Minibinder mutations against a Deinococcus penicillin-binding protein

The target is a penicillin-binding protein from Deinococcus, possibly a single domain of it.

Target sequence: MKCPSGGLALGLLLMASPALAVPRLGEALPPHPWQTQRAPLELVVVYSHDCGDLGALWKDVLQAGVPVRAVNAEGVTAPAPGGVNVWRGEDATRFSRELRVRVYPSILLVREGRILSLWEGTIDLKALRELL

Starting binder sequence: MPLPDVVRLYVEDLEVEAERDDDDERPGAYHLRIRNRKTGSSHYMLIEEADLIEIIEAYYSGRMSAEDMRRFIYRLYYRRNREEIRAARRAQQ

Here is the predicted structure of the unmutated complex.
């Protein structure tokens, strides 16, 4: 569930907050189609058709100066900017589930096939450029 | 004295949460999330216990705005990771 539903107020769903550590920092990416063409450093954008206007996000990630890998996490086609190859289909959905992506968009900084850090919602391009 | 498994700090609209990594092969590692409560945007990082101690000390200094804390956290993260990232950038041709 990516977005909260309006009008739902069920006290029966009240549980203890889950522990923080859902993202698998430090672990290898699940199987993906660019494994034989990996760059040493990449940004992986996992998004869905429900994300709304991602134009500002795309502008920011494409200005980072590293290869960008676009992953459509759902079966419904969602737009991406021209010139960006988008991986979609059942395998792309499985990749997103194996990463435990909870929020779309999620942006992963990947070094040598391993997840270095992750942003949910948006990316801080200024902070990223200083790191790069 | 050992740090707790979970640390939660709140500075204005910035939420800083750290949870000890449960992987015995990475003792002293913490998963850090910094979250802007106004926007809901989050950034997750892997840090060491020593970095978390510095963050806690900065928090209790009583002088950190949300922006100061965010900048401080990024400075610690850059210190640990910048050389490896820059080496990877150089290798990309």
């Amino acid at each position: 569930m990516k977005c909260p539903s309006g009008g739902l107020a069920l006290g029966l769903l009240l549980m203890a907050s889950p522990a923080l550590a859902v993202p698998r920092l430090g672990e290898a990416l699940p199987p993906h189609p660019w494994q034989t063409q990996r760059a040493p450093l990449e940004l992986v954008v996992v998004y869905s058709h429900d994300c709304g206007d991602l134009g500002a996000l795309w502008k920011d990630v494409l200005q980072a100066g590293v290869p960008v890998r676009a992953v459509n996490a759902e079966g419904v086609t969602a737009p991406a900017p021209g010139g960006v190859n988008v991986w979609r289909g059942e395998d792309a959905t499985r990749f997103s589930r194996e990463l435990r992506v909870r929020v779309y968009p999620s942006i992963l900084l990947v070094r040598e096939g391993r997840i270095l850090s992750l942003w949910e919602g948006t990316i801080d391009l200024k902070a990223l450029r200083e790191l790069l | 004295m050992p740090l707790p498994d979970v640390v939660r700090l709140y500075v204005e609209d910035l939420e800083v949460e750290a949870e000890r990594d449960d992987d015995d092969e990475r003792p002293g590692a913490y998963h850090l999330r910094i979250r802007n409560r106004k926007t809901g945007s989050s950034h997750y990082m892997l840090i060491e216990e020593a970095d978390l101690i510095e963050i806690i000390e900065a928090y209790y200094s009583g002088r950190m705005s949300a922006e100061d804390m965010r900048r401080f956290i990024y400075r610690l993260y850059y210190r640990r990771n910048r050389e490896e990232i820059r080496a990877a950038r150089r290798a990309q041709q």

All structures and binding effects here are computational predictions, not experimental measurements.

In the first trial, do the binder mutations Ser42 to Ala, Arg70 to Tyr, Tyr74 to Val and Tyr78 to Lys strengthen binding? Yes, predicted binding is stronger. Ala42 keeps the backbone hydrogen bond from the binder's fourth strand to the target's Glu120. In the binder's second helix, Tyr70 gives up a salt bridge to the target's Asp124 and lies against that residue and Ala127. Val74 moves its contact from the target's Ala127 to Leu131, while Lys78 hydrogen-bonds to the backbone of Glu130 rather than Ala127. The helices may fit together better, though no one mutation can take the credit. This variant becomes the parent sequence.

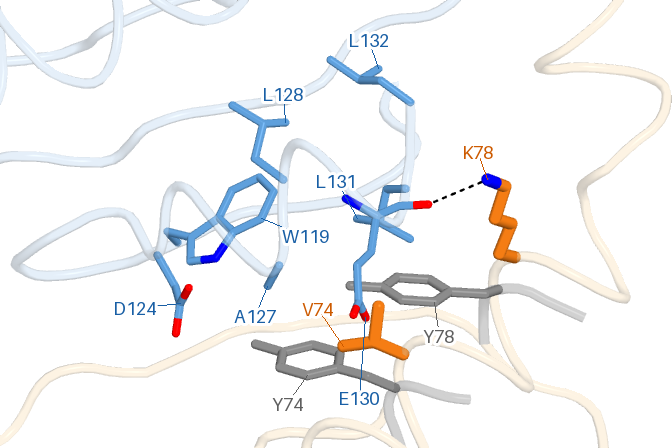
Tyr78 to Lys and Tyr74 to Val near the target's Ala127, Glu130 and Leu131, with old side chains gray, new ones orange and target residues blue. Throughout, dashed lines are the polar contacts of just the one model drawn; the text counts only contacts that most of the models share.

How would you characterise the impact of Val74 to Met and Ile85 to Lys on the bound state? It is predicted to be destabilised. Met74 still touches the target's Leu131, but Lys85, further along the same helix, leaves Leu131 and Leu132 for the like-charged Arg111. Either mutation could be responsible, and the parent sequence stays.

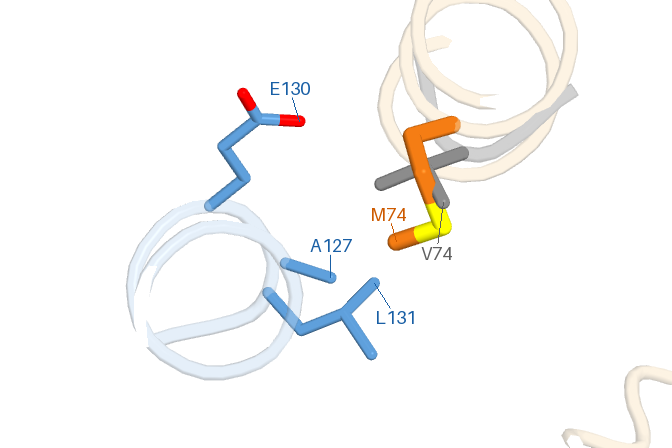
Val74 to Met beside the target's Ala127, Glu130 and Leu131.

Do Tyr70 to Phe, Arg71 to Glu, Tyr77 to Phe and Gln92 to Asn make the binder stickier? No, it is modelled as about equally sticky, and none is kept. The pose shifts, Phe70 only grazes the target's Asp124, and Phe77 lacks the hydroxyl that bonded to the Leu116 backbone. Asn92 preserves a hydrogen bond to the target's Leu41. Glu71 removes a positive charge near the target's Lys126, and the binder's Lys78 gains a salt bridge to Glu130, which may offset the losses.

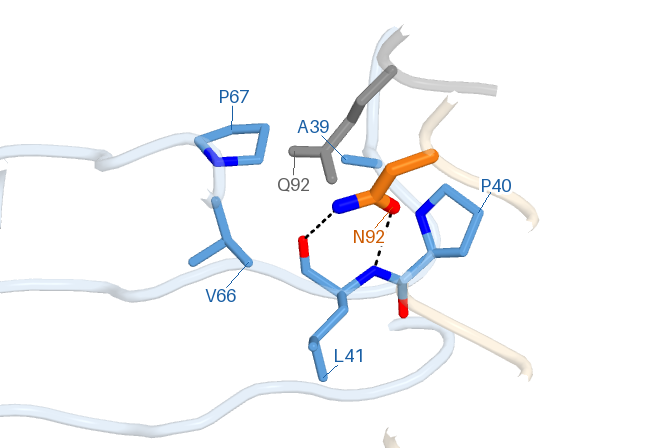
Gln92 to Asn beside the target's Pro40 and Leu41.

If we change Ala42 to Tyr and Ala91 to Tyr, do we lose affinity? Yes, predicted affinity falls sharply, so both are dropped. The binder's strand slips by two residues: Tyr42 takes the place of Tyr44 against the target's Pro23, Leu118 and Glu120, and the binder's Gly40 inherits the backbone bond to Glu120. This suggests that the original pairing has little room for a ring at 42. Near the helix end, Tyr91 extends its contact from the target's Pro40 to Ala39 and Pro67.

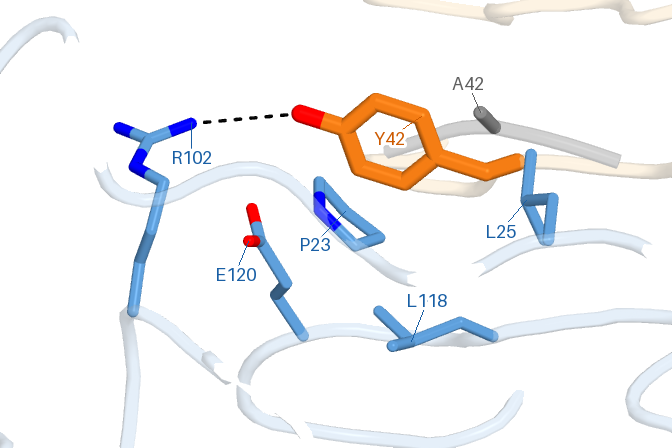
Ala42 to Tyr among the target's Pro23, Arg102, Leu118 and Glu120, with the old binder laid onto the new pose.

Would a variant with Glu84 to Tyr and Ala88 to Trp outcompete the parent sequence? No, it is expected to lose and is set aside. Tyr84 trades a salt bridge with the target's Arg111 for a hydrogen bond to Glu112 and contact with Pro40 and Leu41. Trp88 leaves Leu41 and Arg111 and reaches the target's Arg38 and Ala39. The pose shifts and the binder's Tyr70 loses touch with Asp124, so the added bulk may disturb the helix elsewhere.

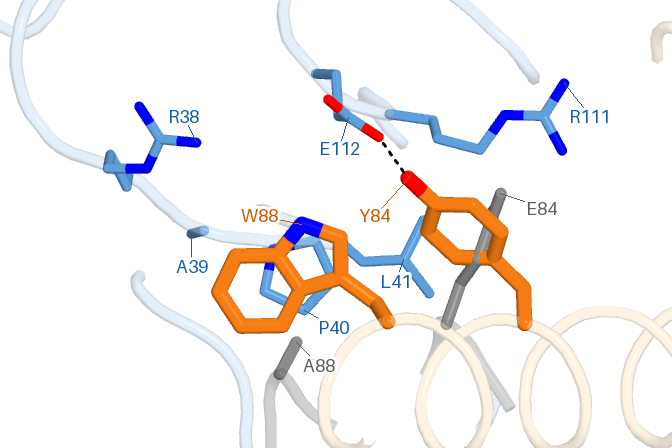
Ala88 to Trp and Glu84 to Tyr near the target's Pro40, Arg111 and Glu112, with the old binder laid onto the new pose.

Do Ala42 to Ser and Met69 to Leu strengthen binding? No, computed binding is weaker, and the parent sequence stands. Ser42 keeps the backbone bond to the target's Glu120, and helix position 69 has no lasting target contact with either side chain. The contacts do not explain the decline.

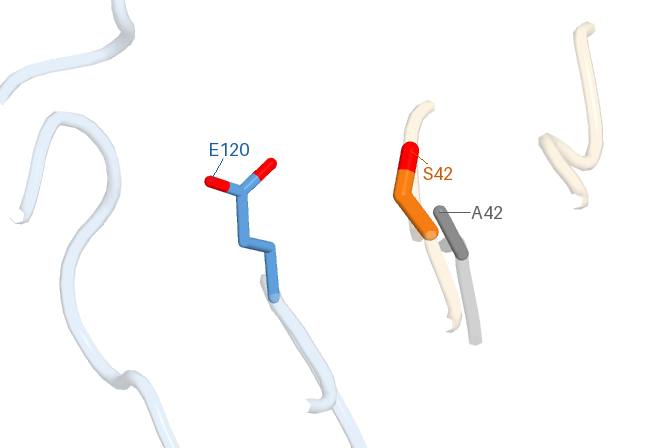
Ala42 to Ser beside the target's Glu120.

What do Glu19 to Asp, Arg71 to Met, Glu84 to Asp and Ala91 to Phe do to the bound state? Its predicted stability hardly changes, and none is adopted. Met71 replaces a charge near the target's Lys126 with a nonpolar chain lying along Lys126, Ala127 and Glu130. The shorter Asp84 loses the salt bridge to the target's Arg111, Phe91 leaves Pro40, and Asp19, in the second strand, gives up only faint contacts. Gains and losses may cancel.

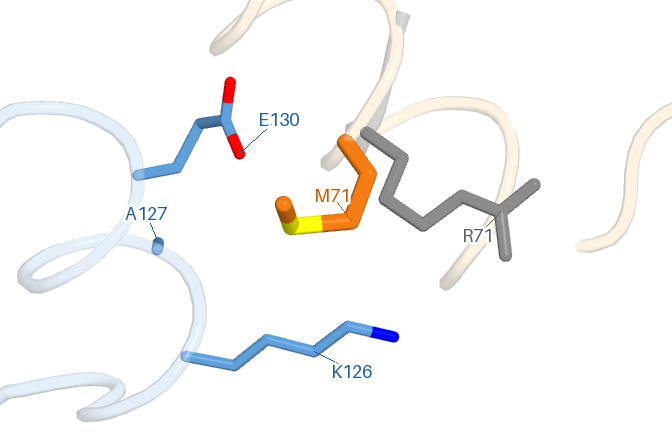
Arg71 to Met beside the target's Lys126, Ala127 and Glu130.

Is the binder stickier with Ala42 to Leu, Tyr70 to Arg, Arg75 to Gln and Ile85 to Gln? No, it is predicted to be far less sticky, so the parent sequence remains. Leu42 presses against the target's Glu120, and the pose shifts. Arg70 swaps ring contacts for salt bridges to the target's Asp124 and Glu130, Gln85 leaves Leu131 and Leu132 to hydrogen-bond with Arg111, and Gln75 stays peripheral. Crowding at 42 is a plausible cause, though it is not isolated.

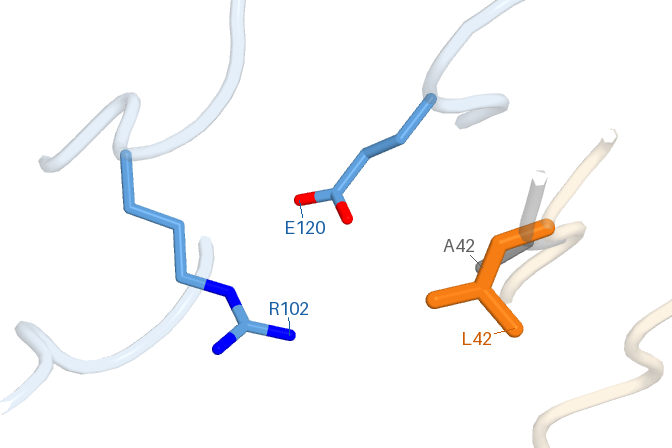
Ala42 to Leu near the target's Arg102 and Glu120.

Do we lose affinity with Arg26 to Asp, Leu46 to Asn, Arg89 to Lys and Ala91 to Ile? No, modelled affinity is about level, and the parent sequence is retained. Asp26 loses only glancing loop contacts. Asn46 still meets the target's Leu25, and Ile91 still meets Pro40. Lys89 leaves the target's Leu41 but hydrogen-bonds to the Leu132 backbone. These edges of the interface appear tolerant.

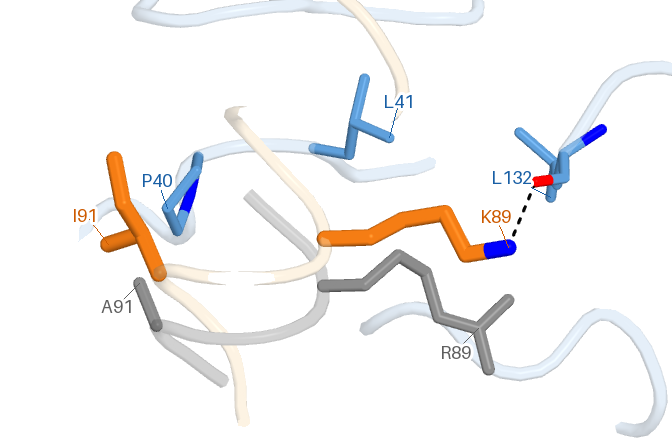
Arg89 to Lys and Ala91 to Ile near the target's Pro40, Leu41 and Leu132.

Would a variant with Arg75 to Ser and Ile85 to Phe outcompete the parent sequence? Plausibly not, as the predictions are evenly matched, and it is not kept. Ser75 loses a marginal contact with the target's Glu130. Phe85 reaches beyond the target's Leu131 and Leu132 to Leu41, Leu109 and Leu116, but the binder's His43 and Tyr44 lose hydrogen bonds to Ser117. Extra hydrophobic contact may come at the expense of the strand.

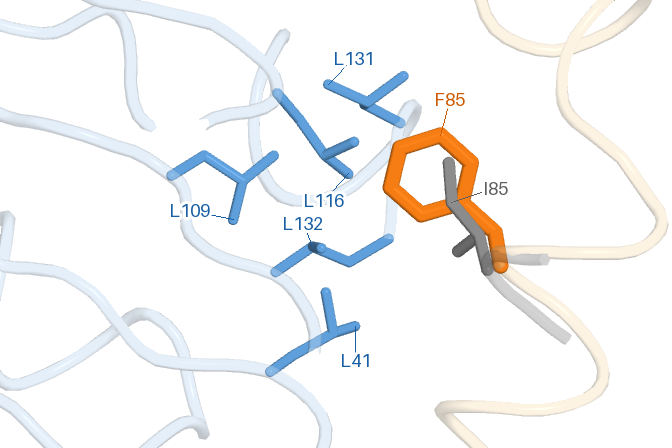
Ile85 to Phe among the target's Leu41, Leu109, Leu116, Leu131 and Leu132.

Do Arg26 to Met, Ser41 to Tyr, Glu67 to Val and Ile85 to Val strengthen binding? No, predicted binding weakens, and all are discarded. Tyr41, in the fourth strand, leans on the target's Gly121 and Thr122, which serine only brushed, while Met26 makes no lasting contact. Val67 cannot keep the helix's salt bridge to the target's Lys126, and Val85 leaves Leu131 and Leu132 for Arg111. The lost bridge and shifted pose may both contribute.

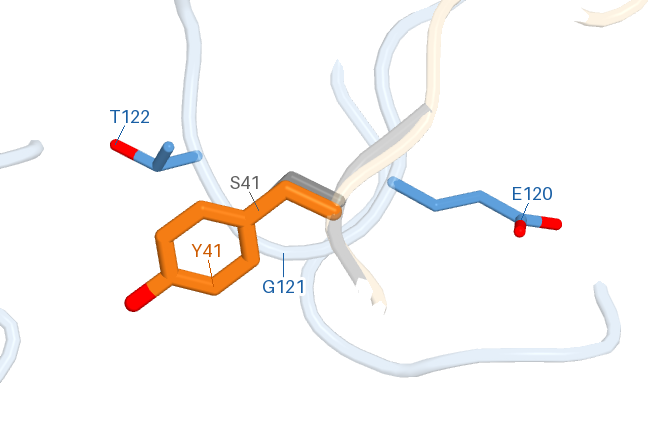
Ser41 to Tyr beside the target's Glu120, Gly121 and Thr122.

How do Glu19 to Ile, Arg26 to Tyr, Tyr44 to Glu and Ala91 to Phe affect the bound state? It is computed to be greatly destabilised, leaving the parent sequence in place. Tyr44, in the fourth strand, rests on the target's Pro23, Leu118 and Glu120 and hydrogen-bonds to Arg102 and Glu120. Glu44 keeps the backbone pairing and forms a salt bridge with Arg102, but loses Pro23 and puts a negative charge beside Glu120, probably the main cost. Ile19 has no lasting contact, Tyr26 bonds to the target's Gly26 backbone, and Phe91 stays on Pro40.

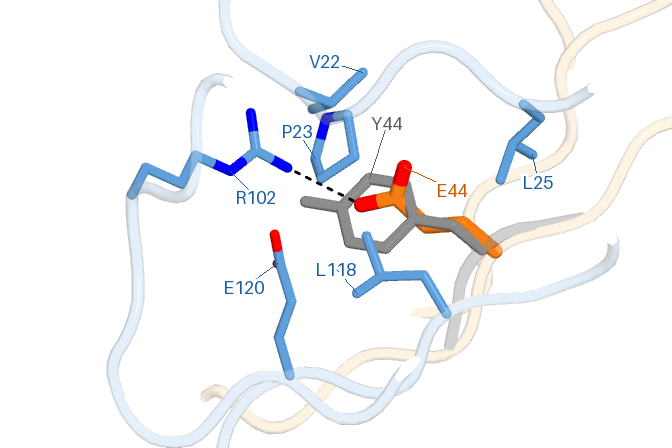
Tyr44 to Glu among the target's Pro23, Arg102, Leu118 and Glu120.

Do Tyr44 to Leu, Met45 to Gln, Glu84 to Tyr and Ile85 to Leu make the binder stickier? No, it is expected to be much less sticky, and none carries forward. Leu44 touches the target's Leu25 and Leu118 but cannot hydrogen-bond to Arg102 or Glu120, suggesting that a hydrophobic side chain alone is not enough. In the shifted pose, Gln45 bonds to the target's Ser117, Tyr84 again gives up the Arg111 salt bridge, and Leu85 exchanges Leu131 for Leu41.

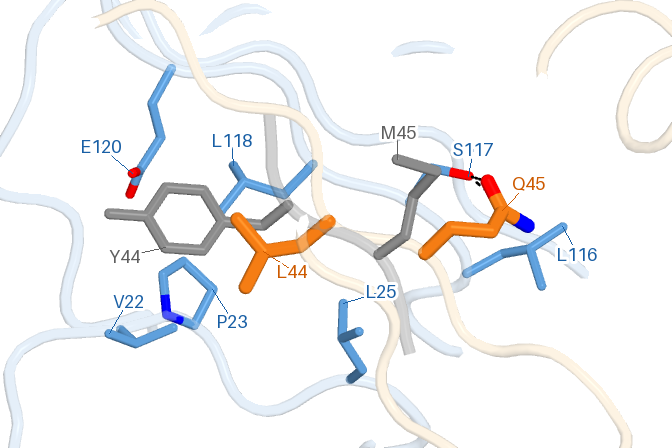
Tyr44 to Leu and Met45 to Gln near the target's Leu25, Ser117, Leu118 and Glu120.

If we change Glu25 to Arg and Ile85 to Arg, do we lose affinity? No, predicted affinity rises, and this becomes the parent sequence. Loop position 25 has no lasting target contact before or after. Arg85 leaves the target's Leu131 and Leu132 to lie against the like-charged Arg111, whose salt bridge with the binder's Glu84 disappears. As the pose shifts, the binder's Val74 gains contact with Ala127 and Lys78 forms a salt bridge with Glu130. That reseating may help, but lysine at 85 also met Arg111 in a variant that fared worse, so the local contacts do not explain the gain.

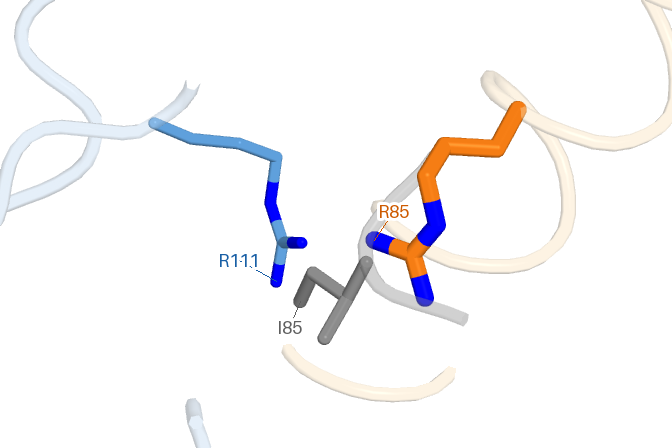
Ile85 to Arg beside the target's Arg111, with the old binder laid onto the new pose.

Would a variant with Tyr44 to Asp and Arg71 to Asp outcompete the parent sequence? No, it is predicted to lose heavily and is dropped. No reliable bound arrangement emerges, so its contacts are unknown. It removes both the ring at 44 and the salt bridge that Arg71 now makes with the target's Asp124. The new acids might also be repelled by the target's Glu120 and Asp124.

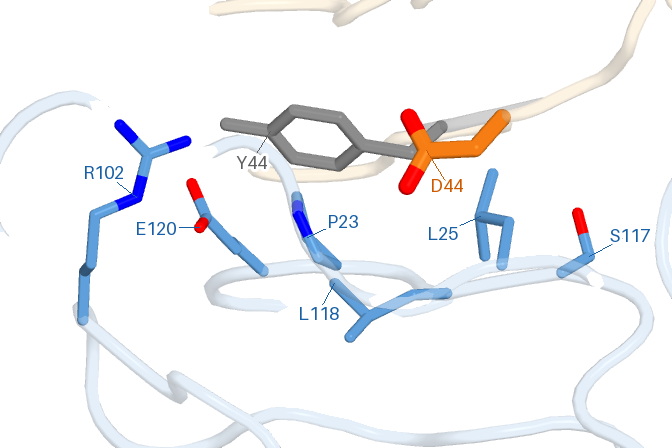
Tyr44 to Asp near the target's Arg102, Leu118 and Glu120, with the variant laid onto the earlier design's pose.

Do Arg26 to Tyr and Tyr60 to Glu strengthen binding? No, modelled binding stays about the same, and neither is kept. Tyr26 turns a fleeting loop contact into a hydrogen bond with the target's Leu25 backbone and contact with Gly26, while the binder's Arg25 pairs with Glu27. Position 60, in the first helix, stays off the interface. These loop contacts seem to add little.

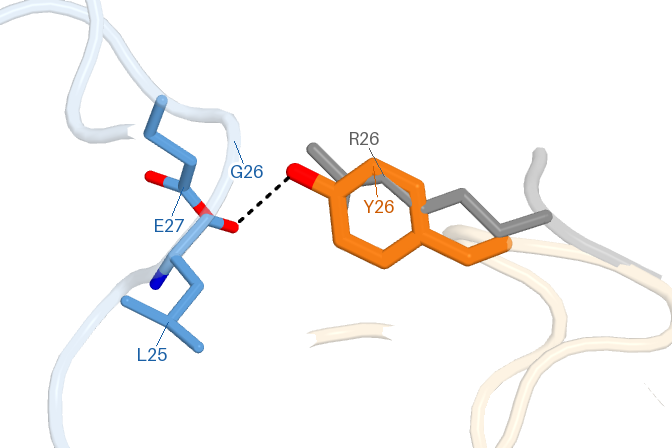
Arg26 to Tyr beside the target's Leu25, Gly26 and Glu27.

How would you characterise the impact of Leu46 to Tyr and Tyr77 to Leu? The bound state is predicted to be destabilised, so the parent sequence holds. Tyr46 touches the target's Leu25, as leucine did. Leu77 keeps contact with the target's Leu131 but loses both its contact and its hydrogen bond with Leu116, and the binder's Tyr44 loses its backbone bond to Ser117. Since phenylalanine at 77 reached Leu116 in an evenly matched variant, the ring may matter more than the hydroxyl.

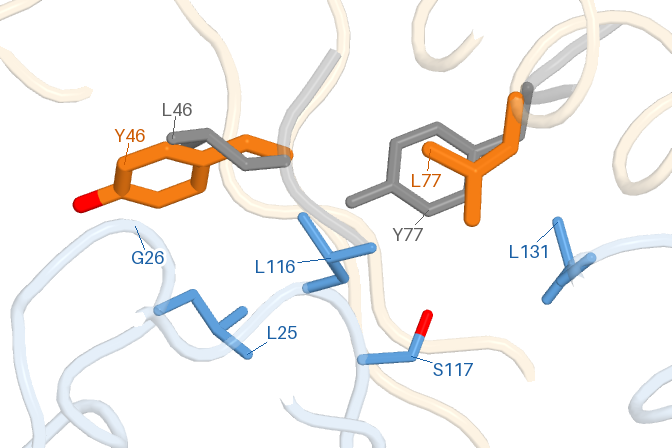
Tyr77 to Leu and Leu46 to Tyr near the target's Leu25, Leu116 and Leu131.

Do Val74 to Leu and Arg75 to Tyr make the binder stickier? No, it is computed to be less sticky, and both are left behind. Leu74 meets the target's Ala127, Glu130 and Leu131 just as valine did, and Tyr75 makes no lasting contact. However, the binder's Arg71 and Lys78 lose their salt bridges to Asp124 and Glu130. A larger residue at 74 may nudge the helices apart, which would also fit the methionine result.

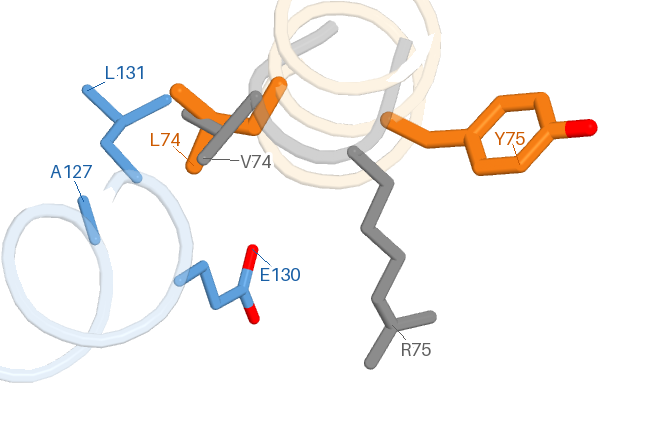
Val74 to Leu and Arg75 to Tyr near the target's Ala127, Glu130 and Leu131.

Do we lose affinity with Tyr44 to Asn and Asn81 to Arg? Yes, predicted affinity drops steeply, and the parent sequence stays. The complex cannot be modelled reliably. Asparagine at 44 is polar but probably too short to replace the ring and its hydroxyl. Arginine at 81 might also fit poorly where the helix meets the target's Leu116.

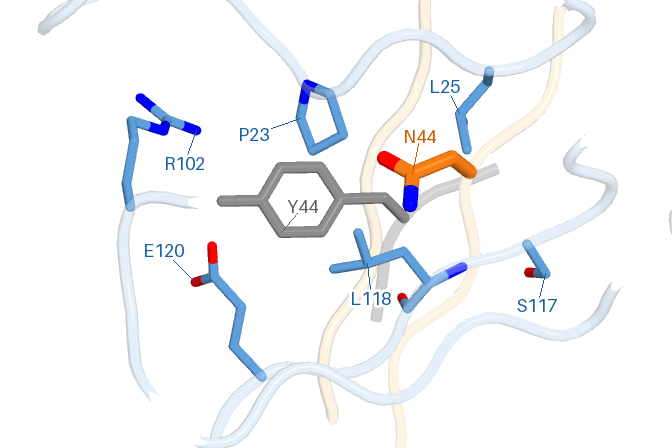
Tyr44 to Asn near the target's Pro23, Arg102, Leu118 and Glu120, with the variant laid onto the earlier design's pose.

The best design overall carries Glu25 to Arg, Ser42 to Ala, Arg70 to Tyr, Tyr74 to Val, Tyr78 to Lys and Ile85 to Arg. It is predicted to bind better than the starting design, with a confidently modelled interface.

Final binder sequence: MPLPDVVRLYVEDLEVEAERDDDDRRPGAYHLRIRNRKTGSAHYMLIEEADLIEIIEAYYSGRMSAEDMYRFIVRLYKRRNREERRAARRAQQ

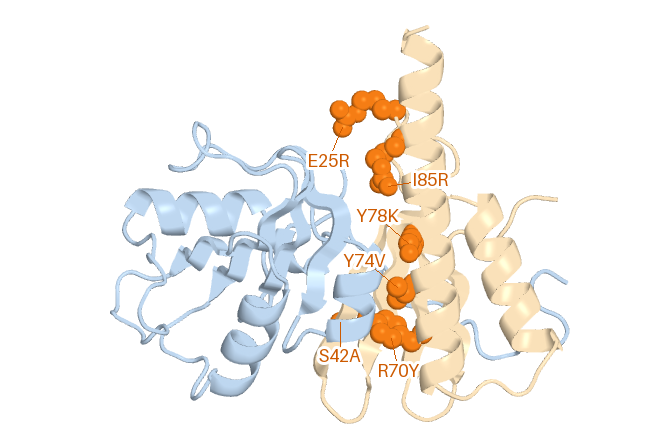
The final complex, with the target pale blue, the binder pale orange and side chains that differ from the start as orange spheres.

For this target, the predictions favor a binder strand paired with the target's Ser117 to Glu120. Binder position 44 appears to need tyrosine, whose ring covers the target's Pro23 and Leu118 while it hydrogen-bonds to Arg102 and Glu120. Every variant replacing it fares far worse, although each carries other mutations. Alanine is favored at 42, where all the larger replacements accompany losses.

Along the binder's helix, the predictions favor Tyr70 against the target's Asp124 and Ala127, a compact valine at 74 against Ala127 and Leu131, and an aromatic ring at 77 against Leu116. Arg71 and Lys78 supply salt bridges to the target's Asp124 and Glu130, though 71 tolerates some change. Arginine at 85 is favored only as tested, together with Arg25, and the binder's loop position 26 seems permissive. The predictions argue against acids at 44, extra bulk at 42 or 74, and large rings placed together at 84 and 88.